# Side-chain recognition between a minibinder and a LytTR domain

The target was a LytTR family transcriptional regulator DNA-binding domain-containing protein from Cohnella.

Target sequence: MWLSVTRDQEGRSGLLNVSIEDVLYLESDFEKWVRVHTREEHFYIAGTLIYWTNAFQAAGHAFQKVDRNIVVHEPKIKRLDPVFAMAYFDCEIDKHAKKITLAQKYYKELVRKAGQHELTIMIAAAT

Starting minibinder: RSRLDYRREKLRVRQRRYRRAGALPEDMTRFDAALERADTERQFENLEDLAWDIQMKIRARLARA

Backbone model:
Amino acid sequence: MWLSVTRDQEGRSGLLNVSIEDVLYLESDFEKWVRVHTREEHFYIAGTLIYWTNAFQAAGHAFQKVDRNIVVHEPKIKRLDPVFAMAYFDCEIDKHAKKITLAQKYYKELVRKAGQHELTIMIAAAT
Amino acid sequence: RSRLDYRREKLRVRQRRYRRAGALPEDMTRFDAALERADTERQFENLEDLAWDIQMKIRARLARA
Repeated sequence: MWLSVTRDQEGRSGLLNVSIEDVLYLESDFEKWVRVHTREEHFYIAGTLIYWTNAFQAAGHAFQKVDRNIVVHEPKIKRLDPVFAMAYFDCEIDKHAKKITLAQKYYKELVRKAGQHELTIMIAAAT
Repeated sequence: RSRLDYRREKLRVRQRRYRRAGALPEDMTRFDAALERADTERQFENLEDLAWDIQMKIRARLARA
């Protein structure tokens, strides 16, 4: 399933298609744009974070709000960091890895889902 | 402009988490100063590098404890 996005906030770059399966997370841009993050880059769609979250969920994609302005594609989370309450999208990470901070409530929900085998996530050692 | 303010707020959340996790006072002083003056994309990328270094120092200390 494809999402039509632009490379810029104003649409001047034109439309291109991104697979929803490549979307890692959505990020609110205080104005009126939603930033769409893939592994290597980001794109823009018009509208609100709530609108797109509802649309993706209605289409059967497991997107969840995890911070005030962050909605994550849950199956794409591969690593949780309990010391800093952060999520990563690969098991092996470096300083350039995309990451999101989690509100404590949502961090706890993700840990619960991992423990119940609803998600496959590596939880980094606390020590 | 508002995007950079958003990045600053996210880094403040990480700042508080680093301090709570026992970051060295000199590292926090350096991070705080850099965060206050950051105003360009490159400066925020440099902050991400500094944040990663602080994060790794904390993890190394926790691994030794």

All structures and binding effects here were computed, and would need experiments to confirm them.

## Helix 1 opposite the target's arginines

In the first trial, mutating the binder's Glu9 to Lys left predicted binding about as good as before. Glu9, on helix 1, had formed a salt bridge with the target's Arg68, whereas the lysine found no lasting partner. The binder's Lys10 also lost its bridge to the target's Asp67, while its Tyr6, Val13 and Arg17 gained packing that may have compensated. The starting design remained the running best.

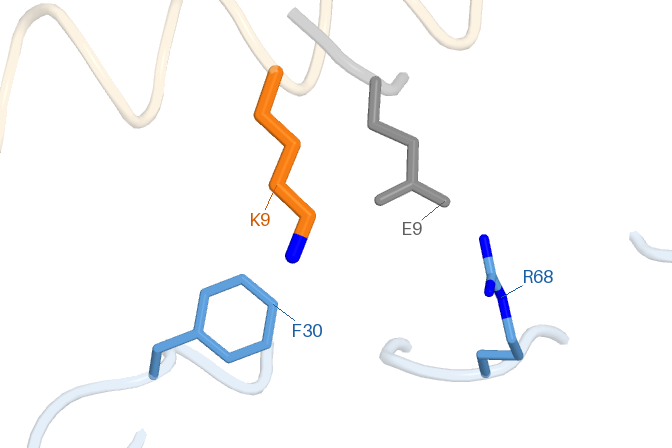
Binder Glu9 to Lys near target Phe30 and Arg68, with the old side chain gray, the new one orange and target residues blue. Each close-up shows one of several predicted models, with close polar atoms joined by dashes; the text counts only contacts that most of the models share.

Binding was next evaluated for Arg3 to Tyr, which was predicted to help. The arginine had placed a positive charge of helix 1 near the target's Arg35. Tyrosine instead hydrogen-bonded to the target's Glu27 and lay against Glu27, Asp29 and Trp33, and the binder's Tyr6 gained a hydrogen bond to the target's Asp67. A neutral ring with a polar tip probably suited this mixed surface by adding contact without repulsion. Tyr3 was carried forward.

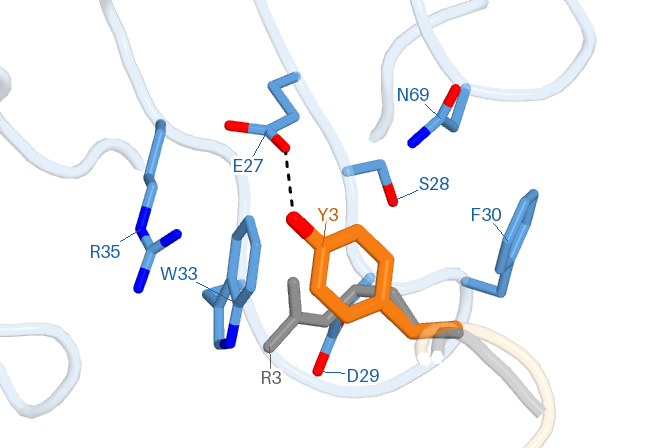
Arg3 to Tyr near target Glu27, Asp29, Trp33 and Arg35, with the old binder laid onto the new pose.

## The charged side chains of helix 3

Ala21 to Ile and Glu48 to Phe were tried together, and modelled binding dropped. Ala21, on helix 1, had only grazed the target's Val83 and Phe84, and the larger isoleucine made no persistent contact. On helix 3, phenylalanine gave up Glu48's salt bridge to the target's Lys99 and found no replacement. This trial alone could not divide the cost between the mutations, and neither was kept.

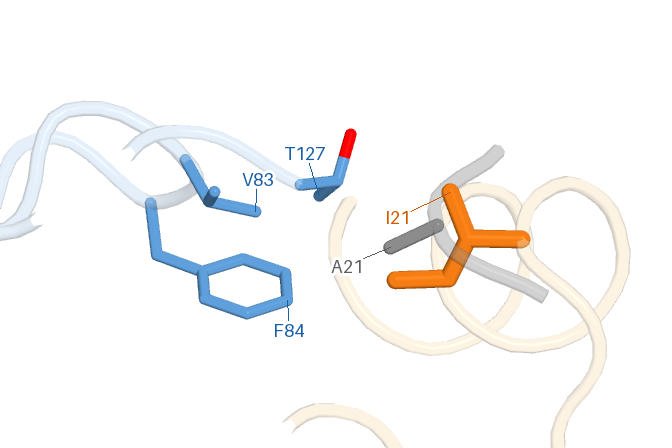
Ala21 to Ile near target Val83, Phe84 and Thr127.

The takeaway for Lys10 to Tyr with Glu41 to Lys was that predicted binding deteriorated. Tyr10 still rested on the target's Thr101, but exchanged a salt bridge with Asp67 for a hydrogen bond to the backbone of Lys99. Reversing the charge at binder position 41 removed a bridge to the target's Arg35, and the binder's Tyr3 lost its hold on the target's Glu27 and Trp33. Any of these losses could have contributed, and the running best stood.

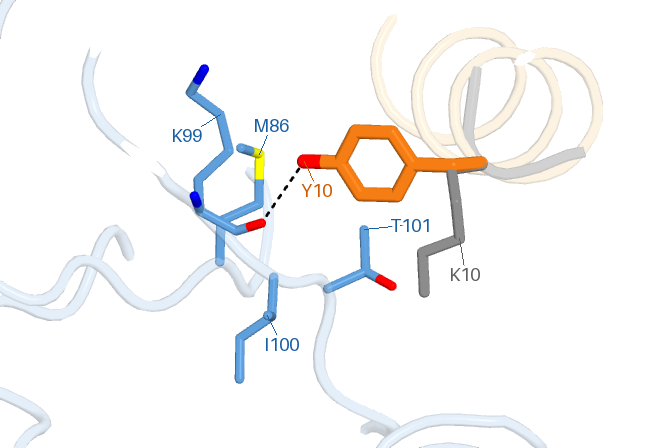
Lys10 to Tyr near target Lys99 and Thr101, with the old binder laid onto the new pose.

Mutating Tyr3 to Arg and Arg59 to Leu left a weaker predicted binder. The restored Arg3 paired with the target's Asp29 but again sat near the like charge of Arg35. On helix 3, Leu59 nestled against the target's Val83 and Phe84, sacrificing arginine's salt bridge to Asp81 and hydrogen bond to the Ala125 backbone. Undoing the earlier gain at position 3 probably contributed, so leucine's own effect was uncertain. Both mutations were discarded.

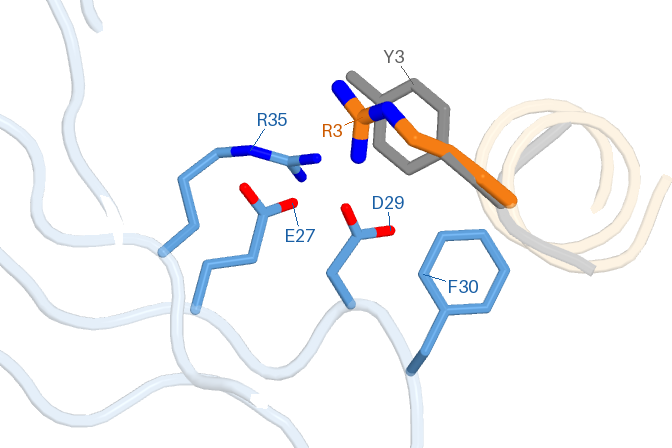
Tyr3 to Arg near target Glu27, Asp29 and Arg35, with the old binder laid onto the new pose.

Glu48 to Phe was then evaluated alone, and it hurt computed binding severely. The salt bridge to the target's Lys99 disappeared again, and the ring found no stable resting place on the target. Trading a paired charge for an unused hydrophobic group was a plausible cause, although the contacts did not explain why the loss had been milder alongside Ile21. Glu48 stayed.

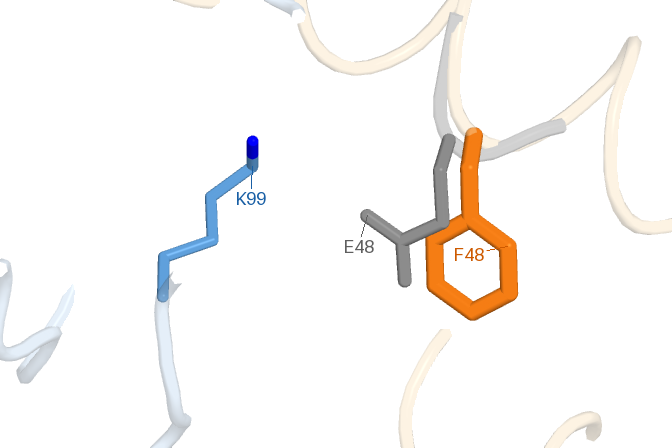
Glu48 to Phe beside target Lys99.

When Glu48 to Ala was tried, modelled binding dropped, though less steeply than with phenylalanine alone. Alanine likewise could not pair with the target's Lys99. Because even a small replacement carried a cost, the loss of the carboxylate seemed to matter apart from any added bulk. The running best was unchanged.

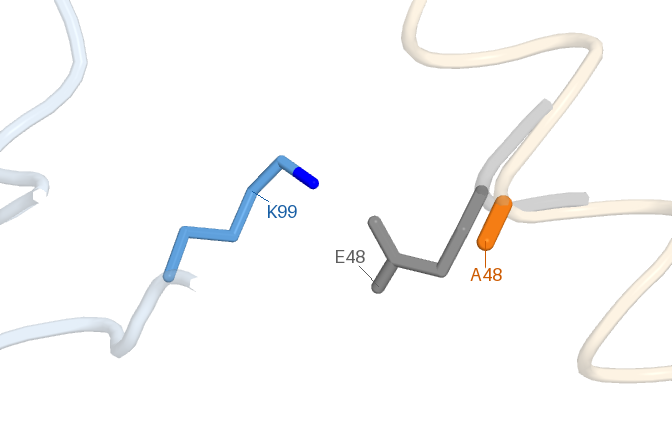
Glu48 to Ala beside target Lys99.

## Helix 3 along the target's Ile93 and Asp81

For Trp52 to Phe, the takeaway was that predicted binding improved. Both rings lay against the target's loop residues Ile93, Asp94 and Lys95, so the smaller one sufficed to reach the same partners. It may have fitted the loop more comfortably, but no new contact accounted for the gain. Phe52 joined Tyr3 in the running best.

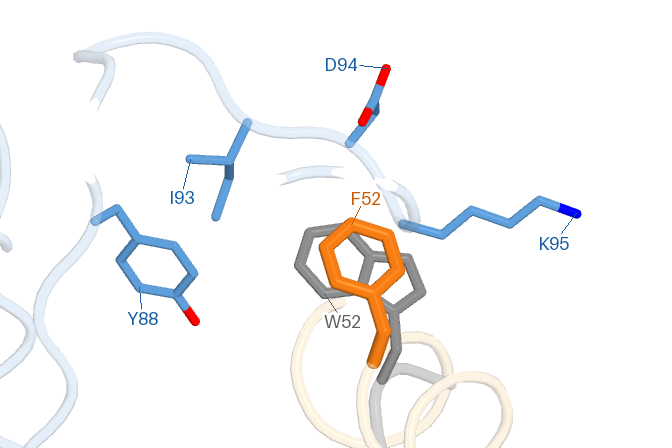
Trp52 to Phe near target Tyr88, Ile93, Asp94 and Lys95.

Arg59 to Trp left the design a weaker binder in the prediction. Tryptophan hydrogen-bonded to the target's Asp81 and spread over Phe84, Tyr88 and Ile93. Arginine had offered Asp81 a full salt bridge, while also touching the target's Val83 and bonding to the Ala125 backbone. The broader packing apparently did not repay what was lost, and Arg59 was retained.

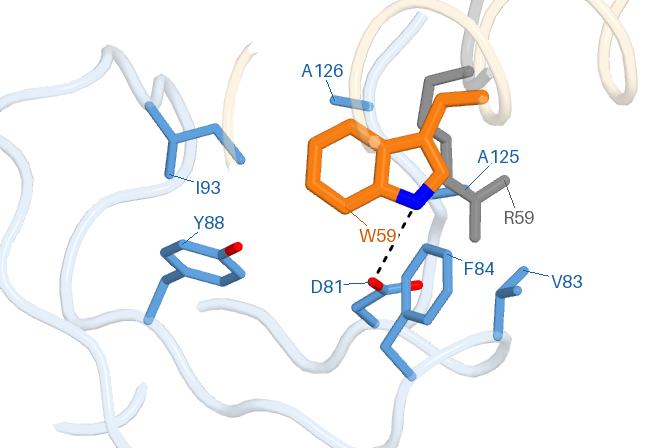
Arg59 to Trp near target Asp81, Phe84, Tyr88, Ile93 and Ala125.

## Salt bridges to the target's Asp67, Lys99 and Arg35

Binding was evaluated for Lys10 to Asp, which was computed to hurt it. Lysine had reached from helix 1 to pair with the target's Asp67 and lean on Thr101. The short aspartate only brushed Thr101 and carried the same charge as Asp67. As the earlier trial containing Tyr10 had also lost this bridge, a long, positive side chain appeared preferable. Lys10 stayed.

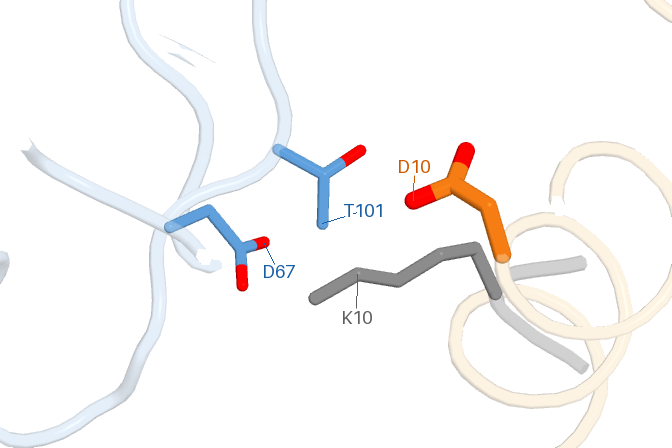
Lys10 to Asp near target Asp67 and Thr101.

Glu48 to Asp was tried next, and binding fell in the model. Aspartate preserved the negative charge but was shorter by a methylene group, and the bridge to the target's Lys99 vanished with no other change in contacts. This suggested that the acid needed sufficient reach as well as charge, and the running best kept its glutamate.

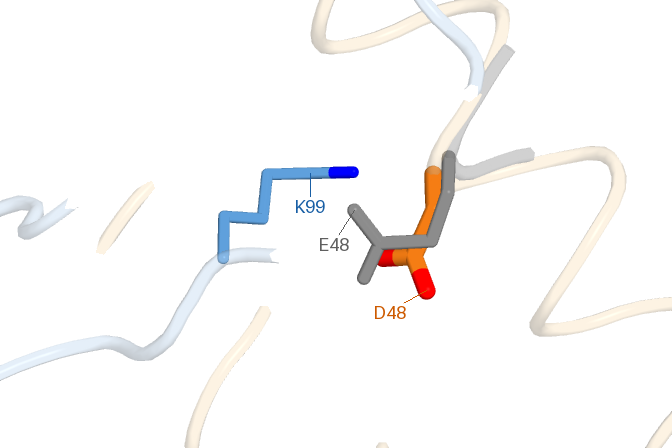
Glu48 to Asp beside target Lys99.

The takeaway for Glu41 to Ala was a large deterioration in predicted binding. Glu41, on helix 3, had formed a salt bridge with Arg35 on a target strand, and alanine made no steady contact in its place. Little else changed beyond a shifted hydrogen bond from the binder's Arg17. With position 41 now altered alone, the result pointed to this bridge as an important anchor, and Glu41 was kept.

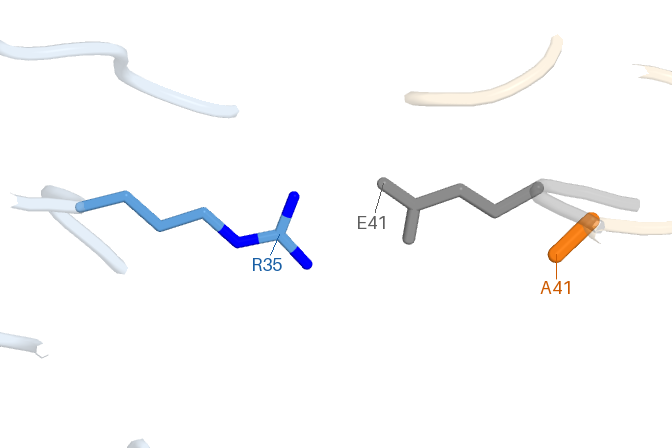
Glu41 to Ala beside target Arg35.

## Around the target's Val83 and Phe84

Arg17 to Trp left a binder expected to be weaker. The arginine, on helix 1, had both lain against the target's Phe84 and hydrogen-bonded to the backbone of Val83. Tryptophan touched both residues but lost that bond, and the binder's Arg59 also let go of the target's Val83 and Ala125. This loop seemed to reward a donor for its backbone as well as cover for its side chains. The mutation was set aside.

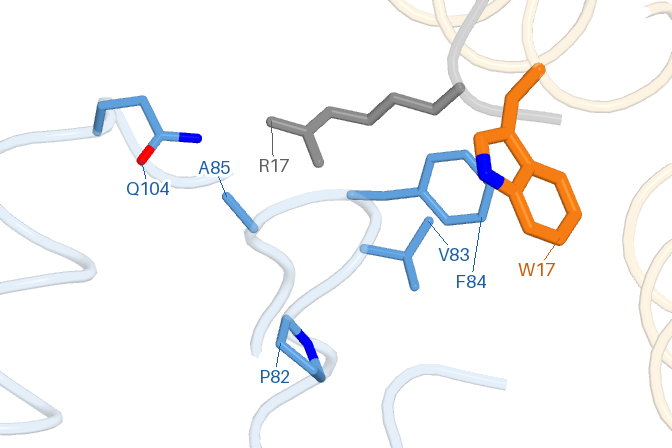
Arg17 to Trp near target Val83, Phe84 and Ala85.

Binding was evaluated for Arg59 to Lys, which was predicted to hurt it. Lysine maintained the salt bridge to the target's Asp81 and touched Phe84 rather than Val83, but made no hydrogen bond to the Ala125 backbone. The binder's Arg17 also lost its bond to the target's Val83. Positive charge alone was apparently insufficient, perhaps because arginine's flat, branched tip could engage more partners. Arg59 remained.

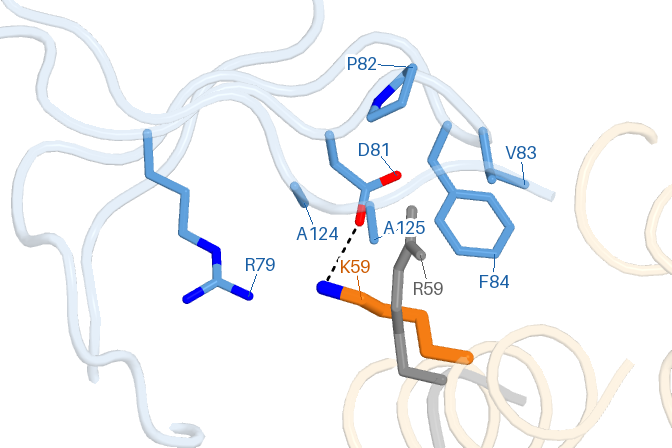
Arg59 to Lys near target Asp81, Val83, Phe84 and Ala125.

Arg14 to Gln was tried, and modelled binding rose. Arginine had rested on the target's Met86, whereas the shorter, neutral amide hydrogen-bonded to the backbone of Phe84. Further along helix 1, Arg17 moved its own bond from the target's Val83 to Phe84. The binder's Tyr6 and Asp49 gained packing against the target's Asp67 and Lys95, respectively. These gains may have outweighed the loss of the binder's Glu48 bridge to the target's Lys99, which was evidently dispensable in this setting. Gln14 entered the running best.

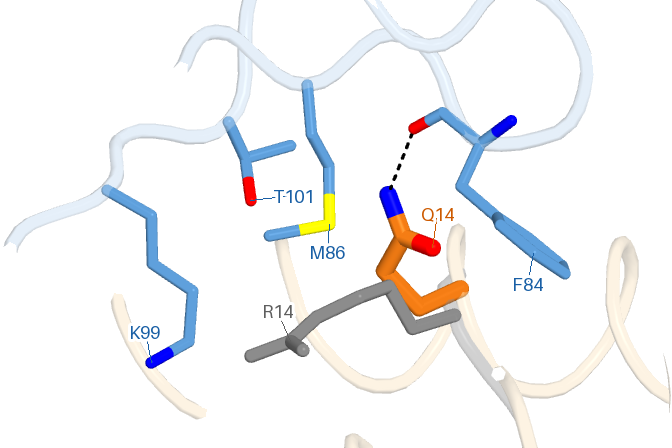
Arg14 to Gln near target Phe84, Met86, Lys99 and Thr101.

For Tyr18 to Leu with Arg59 to His, the takeaway was that predicted binding improved. Leu18 preserved tyrosine's contact with the target's Phe84. His59 gave up arginine's salt bridge to the target's Asp81 and a hydrogen bond it had by then made to Tyr88, but hydrogen-bonded to Asp81 and fitted against Asp81, Val83, Phe84 and Ala124. The binder's Tyr3 also gained a hydrogen bond to the target's Arg35. A compact polar ring may have suited position 59 better than bulky tryptophan, but neither mutation was tested alone, so neither could take the credit. Both were carried forward.

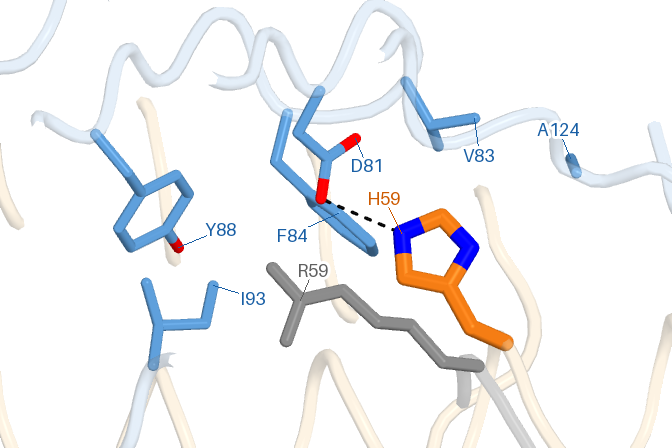
Arg59 to His near target Asp81, Val83, Phe84 and Ala124.

## The interface as a whole

The best design overall combined Arg3 to Tyr, Arg14 to Gln, Tyr18 to Leu, Trp52 to Phe and Arg59 to His. It was predicted to bind far better than the starting design, with a confidently modelled interface.

Final sequence: RSYLDYRREKLRVQQRRLRRAGALPEDMTRFDAALERADTERQFENLEDLAFDIQMKIHARLARA

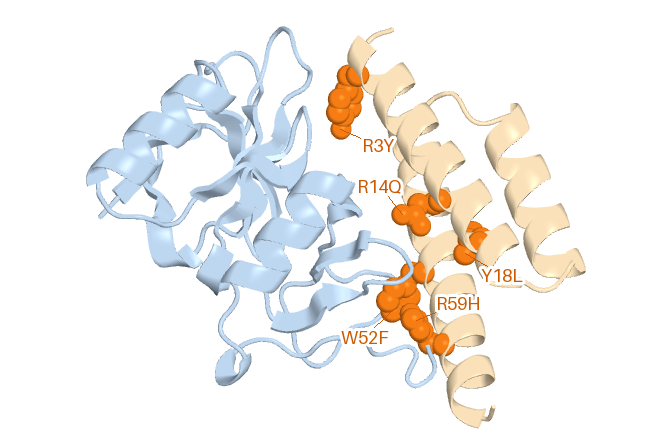
The final complex, with the target pale blue, the binder pale orange and side chains that differ from the start as orange spheres.

On the binder's helix 1, the predictions favored tyrosine at position 3, where arginine had faced the like charge of the target's Arg35. Tyr6 and a long, positive Lys10 engaged the target's Asp67. The target's Phe84 was a hub: the binder's Gln14 and Arg17 bonded to its backbone, while Leu18, Ala21, Gln55, Ile58 and His59 gathered around it.

On helix 3, the predictions favored glutamate at position 41, opposite the target's Arg35, and phenylalanine over tryptophan at 52, against the target's Ile93 loop. Glutamate outperformed every replacement at 48, although the binder's Asp49 ultimately supplied the bridge to the target's Lys99. Position 59 did best with a flat, polar partner for the target's Asp81, either arginine or, alongside Leu18, histidine.

The predictions weighed against removing or reversing the charges at binder positions 10 and 41, shortening the acid at 48, substituting lysine at 59, and trading backbone hydrogen bonds for tryptophan's bulk at 17 or 59.